Editing a nanobody against a bacterial OB-fold protein

The target was a bacterial ChsH2 C-terminal OB-fold domain-containing protein, possibly just one domain of it.

Target sequence: MAAEKREVILKEGLWSDERSTGGEVQLLGSECLDCGEVFSAPREIGLCGYCQSKNLKSIRLSTRGKIYSYTVIMQRPPVYYQGPVPYAIGFVELPEGVRVETLFTDCNFDDLQIGLEVELVLRKLHQDEAGNDVITYMFRPAA

Starting nanobody, numbered sequentially along the chain: EVQLVESGGGLVQAGGSLRLSCVASGITLEHHLLAWYRQPPGNERDWVATIWGEFTMYADSVKGRFTVSRDNAKNTLYLQMNSLEPEDTATYYCWDFFTQIWGQGTLVTVSS

The predicted pose of the binder on its target:
């Protein structure tokens, strides 16, 4: 049976998606209510990585940040990435003080530099065996 | 459900070696972008190494001492740590980019 093509994600709870109501896509993170530290993505252990408090809340992280570091890769990636070659991987530092490992997209890789302002987007990683587009977050230079 | 479980941590003297393992269930690691991170006591979690296919990269502080690798038959990610220093003391975590899942961590303590 042929399945209808659709966008799918590998794991729920990584970002909020408010585009249907005029909002934006935002990564989810955690804020420690006891020490104020912010962490990317919900933590699997439920404890603050800095002070060990259980007193965490879920927050929406900023959609813009700055490139902390990056590498341009000329090798063909494994089959789970169907984007162009070369491609770039690195880290974005968000205003909340968290660093996020990510792919970079929608850019001339000669224009990447440490400190460049980038913004969160959702993009296709690959198409699964059912024909669905598997979607994840990436970052692109901010307009 | 996807799970990553680290093991192999322990107490080691400076100059020693350890090999950490991260066993995955619910995903096949072969095609995944995988990383090791570490969290020193009282500090933020820092990136250590990344592997994706044949591509590897390392933090400057561990280059030449640590090697990341993967055994696809065992669905296991490894971190070989040589020439350990007290500054390598941390809880080590494996991480998968595609699922964003972290392991629970394994503690490495390097004594002088």
């Amino acid at each position: 049976m042929a399945a209808e093509k659709r966008e799918v994600i590998l794991k729920e709870g990584l970002w909020s998606d408010e585009r249907s109501t005029g909002g934006e896509v935002q990564l989810l993170g955690s804020e420690c209510l006891d020490c104020g530290e912010v962490f990317s993505a919900p933590r699997e252990i439920g404890l603050c990585g800095y002070c060990q408090s259980k007193n965490l809340k879920s927050i929406r992280l900023s959609t813009r940040g700055k490139i902390y570091s990056y590498t341009v890769i000329m090798q063909r990636p494994p089959v789970y990435y169907q984007g162009p070659v070369p491609y770039a991987i690195g880290f974005v530092e968000l205003p909340e003080g968290v660093r996020v490992e990510t792919l970079f997209t929608d850019c001339n890789f000669d224009d990447l530099q440490i400190g460049l302002e980038v913004e969160l987007v959702l993009r296709k990683l690959h198409q699964d065996e059912a024909g669905n587009d598997v979607i994840t977050y990436m970052f692109r230079p901010a307009a | 459900e996807v799970q990553l479980v680290e093991s192999g941590g322990g107490l080691v003297q400076a100059g020693g070696s350890l090999r950490l393992s991260c066993v995955a269930s619910g995903i096949t690691l072969e095609h995944h972008l995988l990383a090791w991170y570490r969290q020193p006591p009282g500090n933020e979690r820092d990136w250590v190494a990344t592997i994706w296919g044949e591509f590897t990269m390392y933090a400057d502080s561990v280059k030449g001492r640590f090697t990341v690798s993967r055994d696809n038959a065992k669905n296991t990610l490894y971190l070989q740590m040589n020439s350990l220093e007290p500054e390598d003391t941390a809880t080590y975590y494996c991480w998968d980019f595609f699922t964003q899942i972290w392991g629970q961590g394994t503690l490495v303590t390097v004594s002088s």

No binding was measured; every structure and outcome here came from a computer prediction.

The first trial was Phe98Gly, in the binder's CDR3, where the phenylalanine lay against the target's Leu10, Tyr80 and Leu125. The edit was predicted to reduce affinity sharply, and the starting design remained the incumbent, the best so far. No reliable complex emerged. Glycine has no side chain and loosens a backbone, so it probably left this hydrophobic patch uncovered.

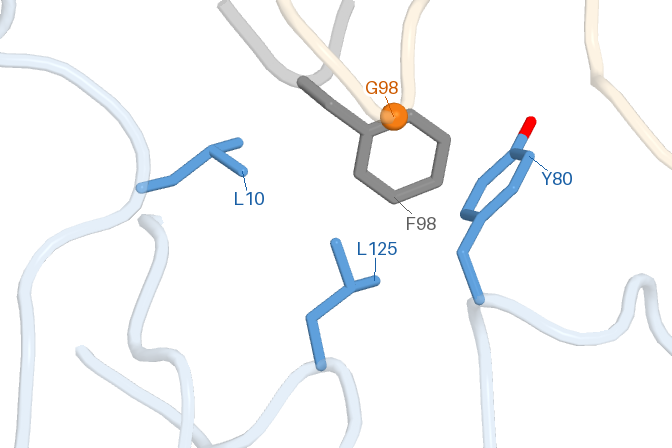
Phe98Gly beside the target's Leu10, Tyr80 and Leu125, with the old side chain in gray, the new one in orange and target residues in blue. In every panel, a dashed line is a polar contact in that particular model; the text goes by what most predictions agree on, which may be fewer bonds.

Phe98Leu put a leucine in place of the same ring, next to the same target residues. Binding was expected to fall far below the incumbent's, and the edit was dropped. Again the binder could not be placed with confidence. Hydrophobicity alone seemed insufficient, perhaps because leucine lacks the reach and flat face of a ring.

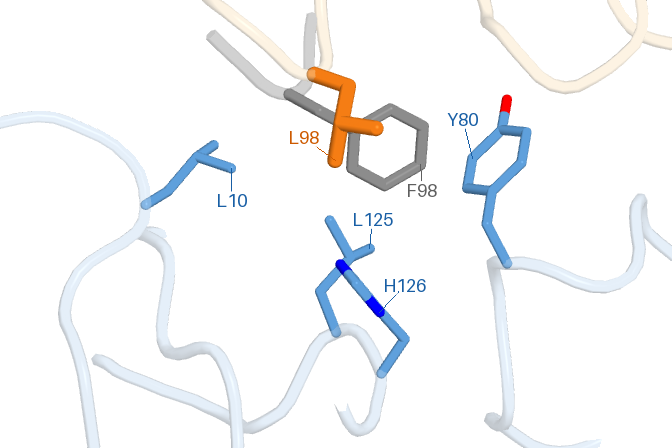
Phe98Leu with the target's Leu10, Tyr80, Leu125 and His126.

Glu54Asp/Phe98Tyr shortened a CDR2 glutamate that grazed the target's Gln75 and added a hydroxyl to the ring touching Leu10, Tyr80 and Leu125. The pair was predicted to bind much less tightly and was discarded, with no dependable pose to inspect. A hydroxyl can be costly in a greasy pocket, though the aspartate could also have been responsible.

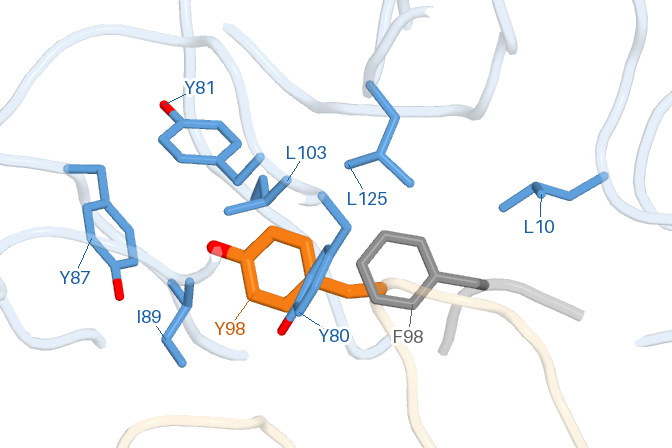
Phe98Tyr among target residues including Leu10, Tyr80 and Leu125.

His31Thr/Trp52Phe changed a CDR1 histidine resting on the target's Val79 and Tyr80, and a CDR2 tryptophan set against its Pro78, Tyr81, Tyr87 and Leu103. The computed effect on binding was favorable, and the pair became the incumbent. Thr31 only brushed the target, while Phe52 met Pro77, Pro78, Tyr87 and Ile89. The binder's Leu33 reached the target's Leu103, and its Gly42 and Asn43 formed backbone hydrogen bonds with the target's Gly49, although Phe98 lost Leu10. Smaller side chains may have let the binder settle closer, but neither edit could be credited separately.

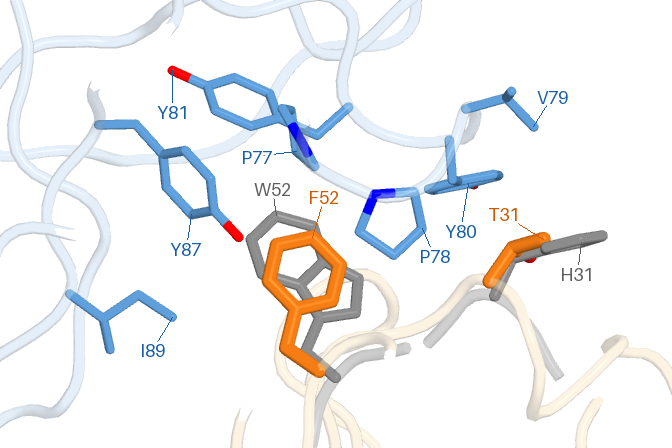
His31Thr/Trp52Phe near the target's Pro77, Pro78, Val79, Tyr80, Tyr87 and Ile89.

Phe97Ile replaced a CDR3 ring that covered the target's Thr102, Leu103, Thr136 and Tyr137. The predicted verdict was greatly reduced binding, so Phe97 stayed. The variant had no credible pose. Isoleucine branches right beside the backbone and may have fitted these target strands poorly, with no polar group to compensate.

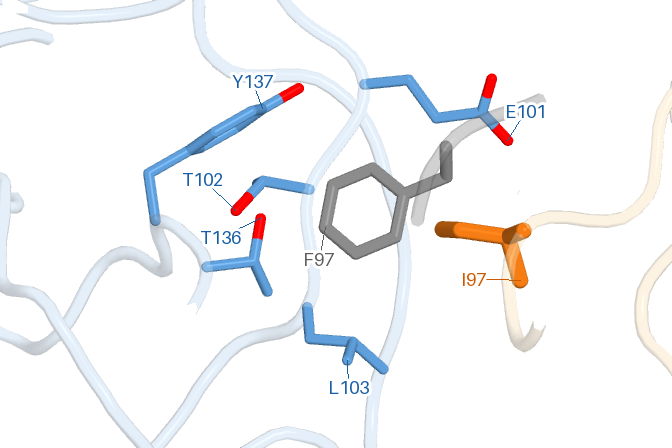
Phe97Ile with the target's Glu101, Thr102, Leu103, Thr136 and Tyr137.

Trp95Arg/Gln100Leu altered CDR3 where the tryptophan leaned on the target's Glu101 and the glutamine on its Leu14 and Tyr137. Incorporating both was predicted to cut affinity steeply, and neither was kept. Arginine beside glutamate and leucine beside leucine sound complementary, yet no trustworthy complex formed. Losing the broad tryptophan ring may have mattered, but the two effects could not be separated.

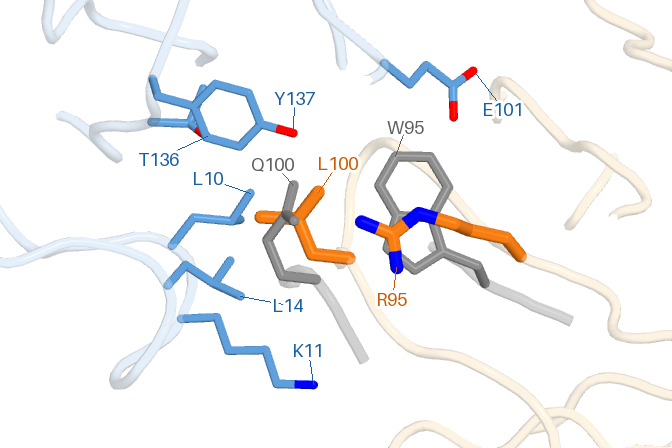
Trp95Arg/Gln100Leu near the target's Lys11, Leu14, Glu101 and Tyr137.

Leu29Val trimmed a CDR1 residue that had no lasting contact with the target. In the modelled complex this was an affinity-enhancing change, and it joined the incumbent. Val29 stayed clear of the target too, and the backbone hydrogen bond from the binder's Gly42 to the target's Gly49 disappeared. The contacts did not explain the gain; an effect on the loop's shape is one possibility.

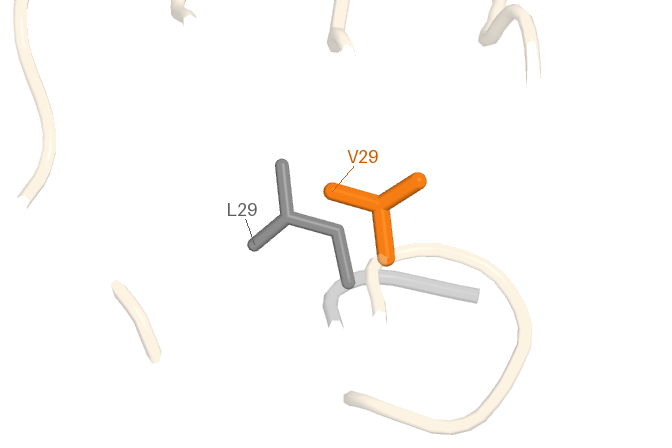
Leu29Val, with no target residue close enough to be drawn.

Phe52Leu/Ile101Thr exchanged the CDR2 ring nestled among the target's Pro77, Pro78, Tyr81, Tyr87 and Ile89, along with a CDR3 isoleucine touching its Lys11. Binding was expected to drop heavily, and the incumbent stood. Leu52 kept only Tyr87, Thr101 had no steady partner, and the binder shifted, pulling its Phe97 off the target's Thr136 and Tyr137. Leucine may have underfilled the pocket, though the threonine could have contributed.

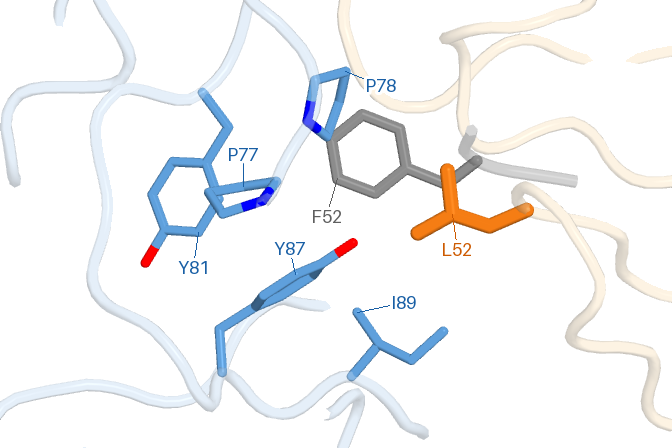
Phe52Leu with the target's Pro77, Pro78, Tyr81, Tyr87 and Ile89.

Gly53Asn added a side chain at a CDR2 position that just skimmed the target's Pro78. Taken alone, it was predicted to bind far less tightly than the incumbent and was set aside. The binder moved so that Asn53 lay on the target's Ile73, while Phe52 lost Pro77 and Pro78 and Leu33 lost Leu103. Glycine's small size or backbone freedom probably helped seat the neighboring ring.

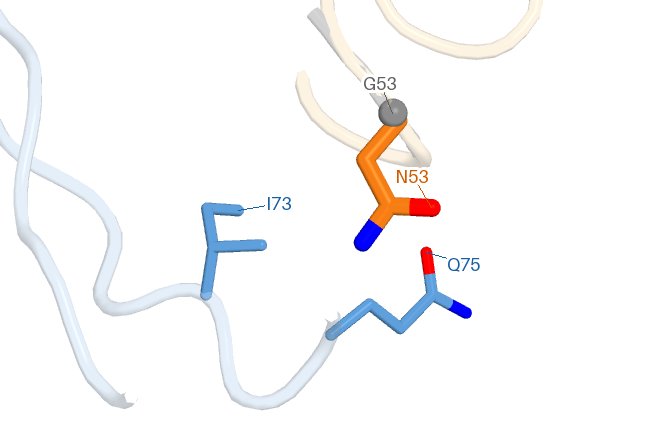
Gly53Asn beside the target's Ile73 and Gln75.

Leu33Gln swapped a CDR1 leucine that pressed on the target's Ile89 and Leu103. The computed effect was strongly unfavorable, and leucine was retained. No convincing pose was found. A polar amide between these hydrocarbon side chains would likely give up water without finding hydrogen-bond partners in return.

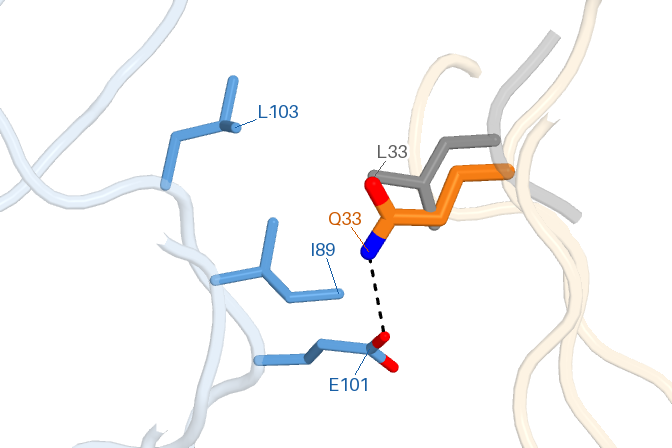
Leu33Gln with the target's Ile89, Glu101 and Leu103.

Phe52Ile returned to the ring held by the target's Pro77, Pro78, Tyr81, Tyr87 and Ile89. The predicted verdict was much weaker binding, leaving the incumbent in place. Ile52 rested on Ile73 instead, and the displaced binder lost the contact between its Leu33 and the target's Leu103. A branched aliphatic side chain apparently could not stand in for a flat ring among prolines and tyrosines.

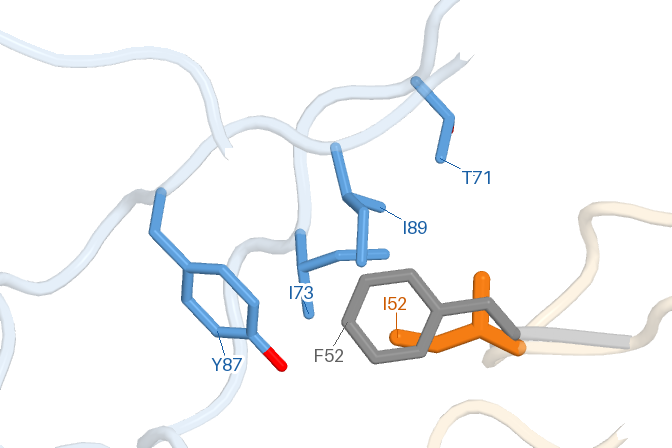
Phe52Ile near the target's Thr71, Ile73, Tyr87 and Ile89.

Phe52Tyr added only a hydroxyl to that ring, in the same proline- and tyrosine-lined pocket. It was predicted to lower affinity substantially and was not adopted. Tyr52 made only glancing contact with the target's Thr71, Tyr87 and Ile89, and Leu33 again came away from Leu103. Being aromatic was not enough: the pocket may have had neither room nor a partner for the hydroxyl.

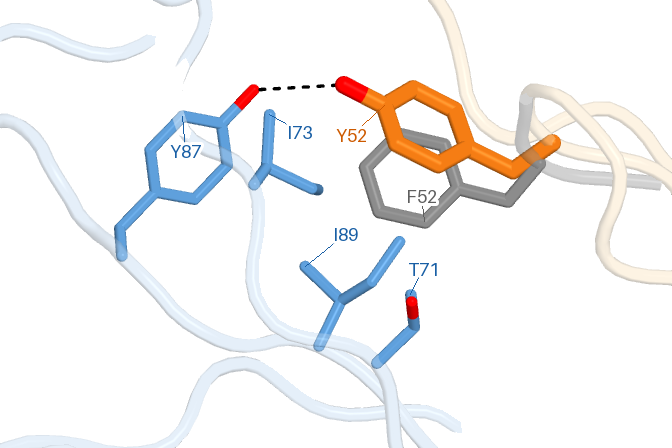
Phe52Tyr with the target's Thr71, Ile73, Tyr87 and Ile89.

Thr50Ser/Phe52Asp edited a CDR2 threonine that touched and hydrogen-bonded to the target's Glu101, together with the ring in the Pro78 pocket. The pair was computed to be a strongly affinity-reducing change and was rejected. The binder's position became uncertain. Putting a charge in a largely nonpolar pocket was the likelier cause, although serine was never tested alone.

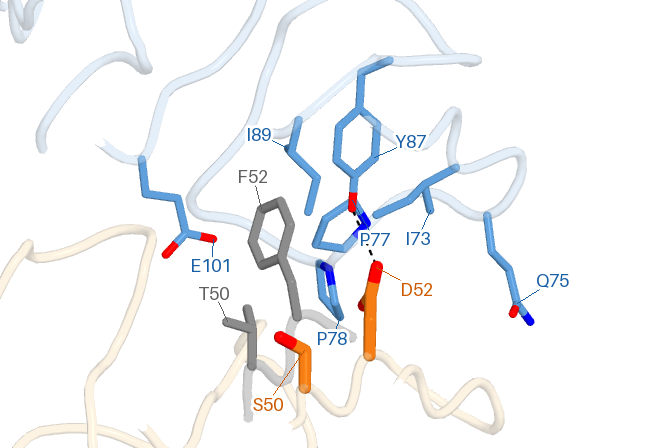
Thr50Ser/Phe52Asp near the target's Pro77, Pro78, Tyr87, Ile89 and Glu101.

Phe97Asn put a small amide where the CDR3 ring lay across the target's Thr102, Leu103, Thr136 and Tyr137. Binding was expected to stay about level, and the incumbent was kept. Asn97 hydrogen-bonded to the target's Tyr137 and to both the backbone and side chain of Glu101. Meanwhile, the binder's Tyr37 lost its own bond to Glu101, and Leu33 lost Leu103. The new polar contacts seemed to roughly repay the losses, something isoleucine could not have done.

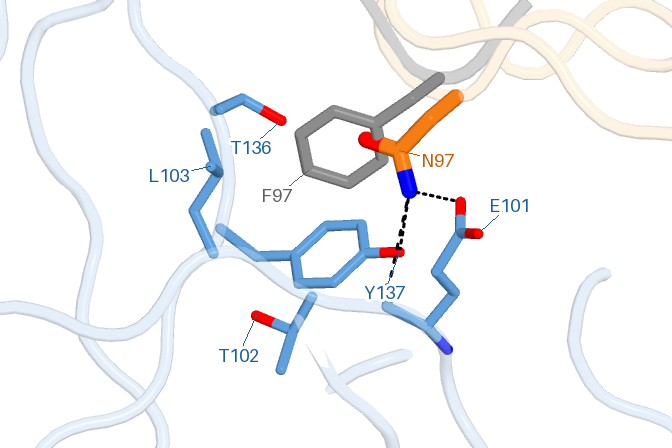
Phe97Asn with the target's Glu101, Thr102, Leu103, Thr136 and Tyr137.

Phe55Gly removed a CDR2 ring that sat on the target's Thr71, Ile73 and Ile89. This variant was predicted to bind more tightly and became the incumbent. Gly55 scarcely reached Ile73, but Phe52 gained Leu103, and the binder's framework Glu44 settled against the target's Gly49 with a backbone hydrogen bond. In exchange, Leu33 gave up Ile89, Phe52 gave up Pro77 and Phe97 gave up Thr136. The bulky ring may have been propping the binder away from a better fit, or glycine may have eased the CDR2 turn.

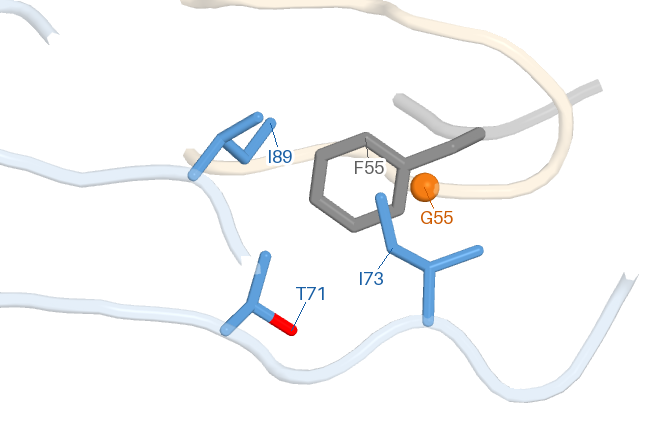
Phe55Gly beside the target's Thr71, Ile73 and Ile89.

Phe52Trp/Thr56Ser restored the original tryptophan where phenylalanine now touched the target's Pro78, Tyr81, Tyr87, Ile89 and Leu103, and shortened a CDR2 threonine at the edge of its Thr71. The prediction was markedly unfavorable, and both edits were dropped. The binder slid, leaving Trp52 on Ile73 and Ile89 and Ser56 without a steady contact, while its Met57 lost the target's Tyr70 and Gly90. Tryptophan had occupied the pocket in the starting design, so it may have been too bulky only for this later arrangement, or the serine may have been to blame.

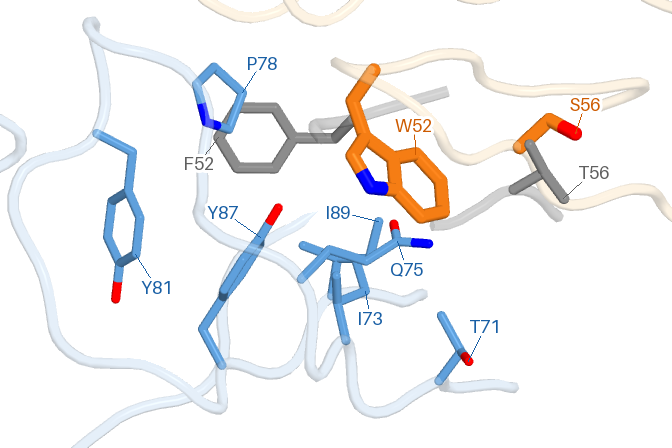
Phe52Trp/Thr56Ser near the target's Thr71, Ile73, Pro78, Tyr81, Tyr87 and Ile89.

Leu33Ile/Phe97Val changed the CDR1 leucine on the target's Leu103 and the CDR3 ring on its Thr102 and Tyr137. The computed verdict was severely reduced binding, and the incumbent held. No pose could be trusted. Valine shares isoleucine's branching and lack of polar groups, so it may have repeated the trouble with Phe97Ile, though reshaping residue 33 could also have hurt.

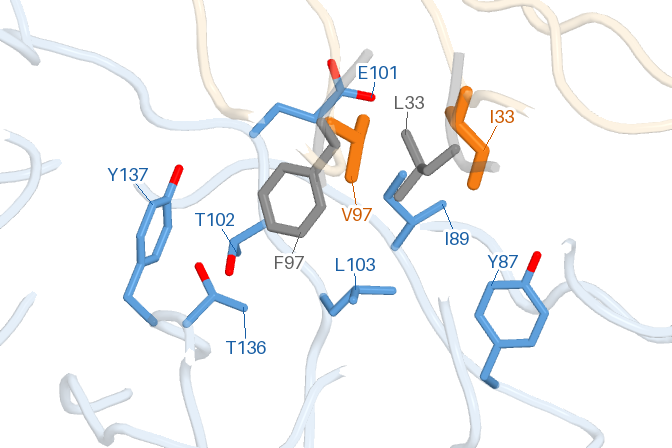
Leu33Ile/Phe97Val with the target's Ile89, Thr102, Leu103 and Tyr137.

Phe97Asn was then tried on the incumbent carrying Gly55, where the ring touched the target's Thr102 and Tyr137. This time it was predicted to reduce affinity, and phenylalanine stayed. Asn97 made the same hydrogen bonds to Glu101 and Tyr137, and the Tyr37 bond and the Leu33 contact with Leu103 were lost as before. Now the backbone bond between the binder's Glu44 and the target's Gly49 broke as well, which may have tipped an even trade into a loss.

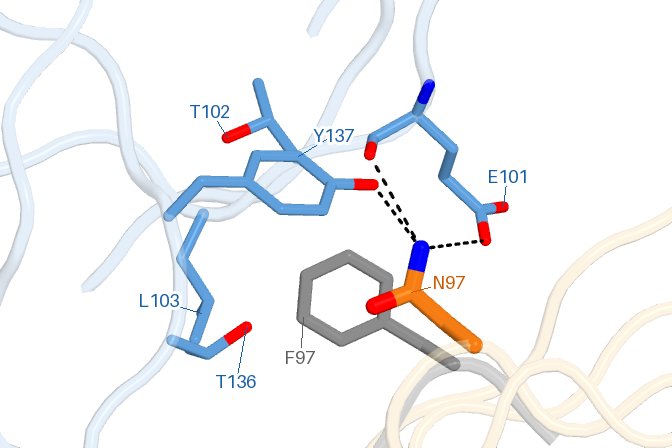
Phe97Asn beside the target's Glu101, Thr102, Leu103, Thr136 and Tyr137.

The best design overall carried Leu29Val/His31Thr/Trp52Phe/Phe55Gly. It was predicted to bind far better than the starting nanobody, with a confidently modelled interface.

Final sequence: EVQLVESGGGLVQAGGSLRLSCVASGITVETHLLAWYRQPPGNERDWVATIFGEGTMYADSVKGRFTVSRDNAKNTLYLQMNSLEPEDTATYYCWDFFTQIWGQGTLVTVSS

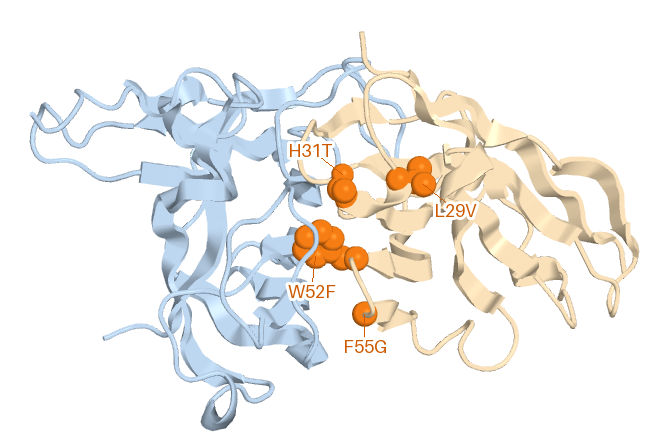
The whole final complex, with the target in pale blue, the binder in pale orange and side chains that differ from the start as orange spheres.

For this target, the predictions favored a binder built around well-fitted phenylalanines. Phe52 filled the pocket formed by the target's Pro78, Tyr81, Tyr87, Ile89 and Leu103, and Phe98 covered its Tyr80 and Leu125. Phe97 lay on the target's Thr102 and Tyr137, where a hydrogen-bonding asparagine at best broke even. The binder's position 33 preferred nonpolar leucine next to the target's Leu103. Around these anchors, the predictions favored little bulk: glycine at 53 and 55, valine at 29 and, as part of a pair, threonine at 31.

Other contacts in the favored design were never tested singly. The binder's Tyr37 and Thr50 hydrogen-bonded to the target's Glu101, with Trp95 alongside. Its Trp47 and Met57 covered the strand around the target's Phe91, and its Glu44 formed a salt bridge with Arg43 and a backbone bond with Gly49.

The predictions argued against aliphatic or hydroxyl-bearing replacements for Phe52, glycine or leucine at 98, isoleucine at 97, and an amide at 33 or 53. They also showed that more contact was not always better, since removing the ring at 55 improved the modelled binding.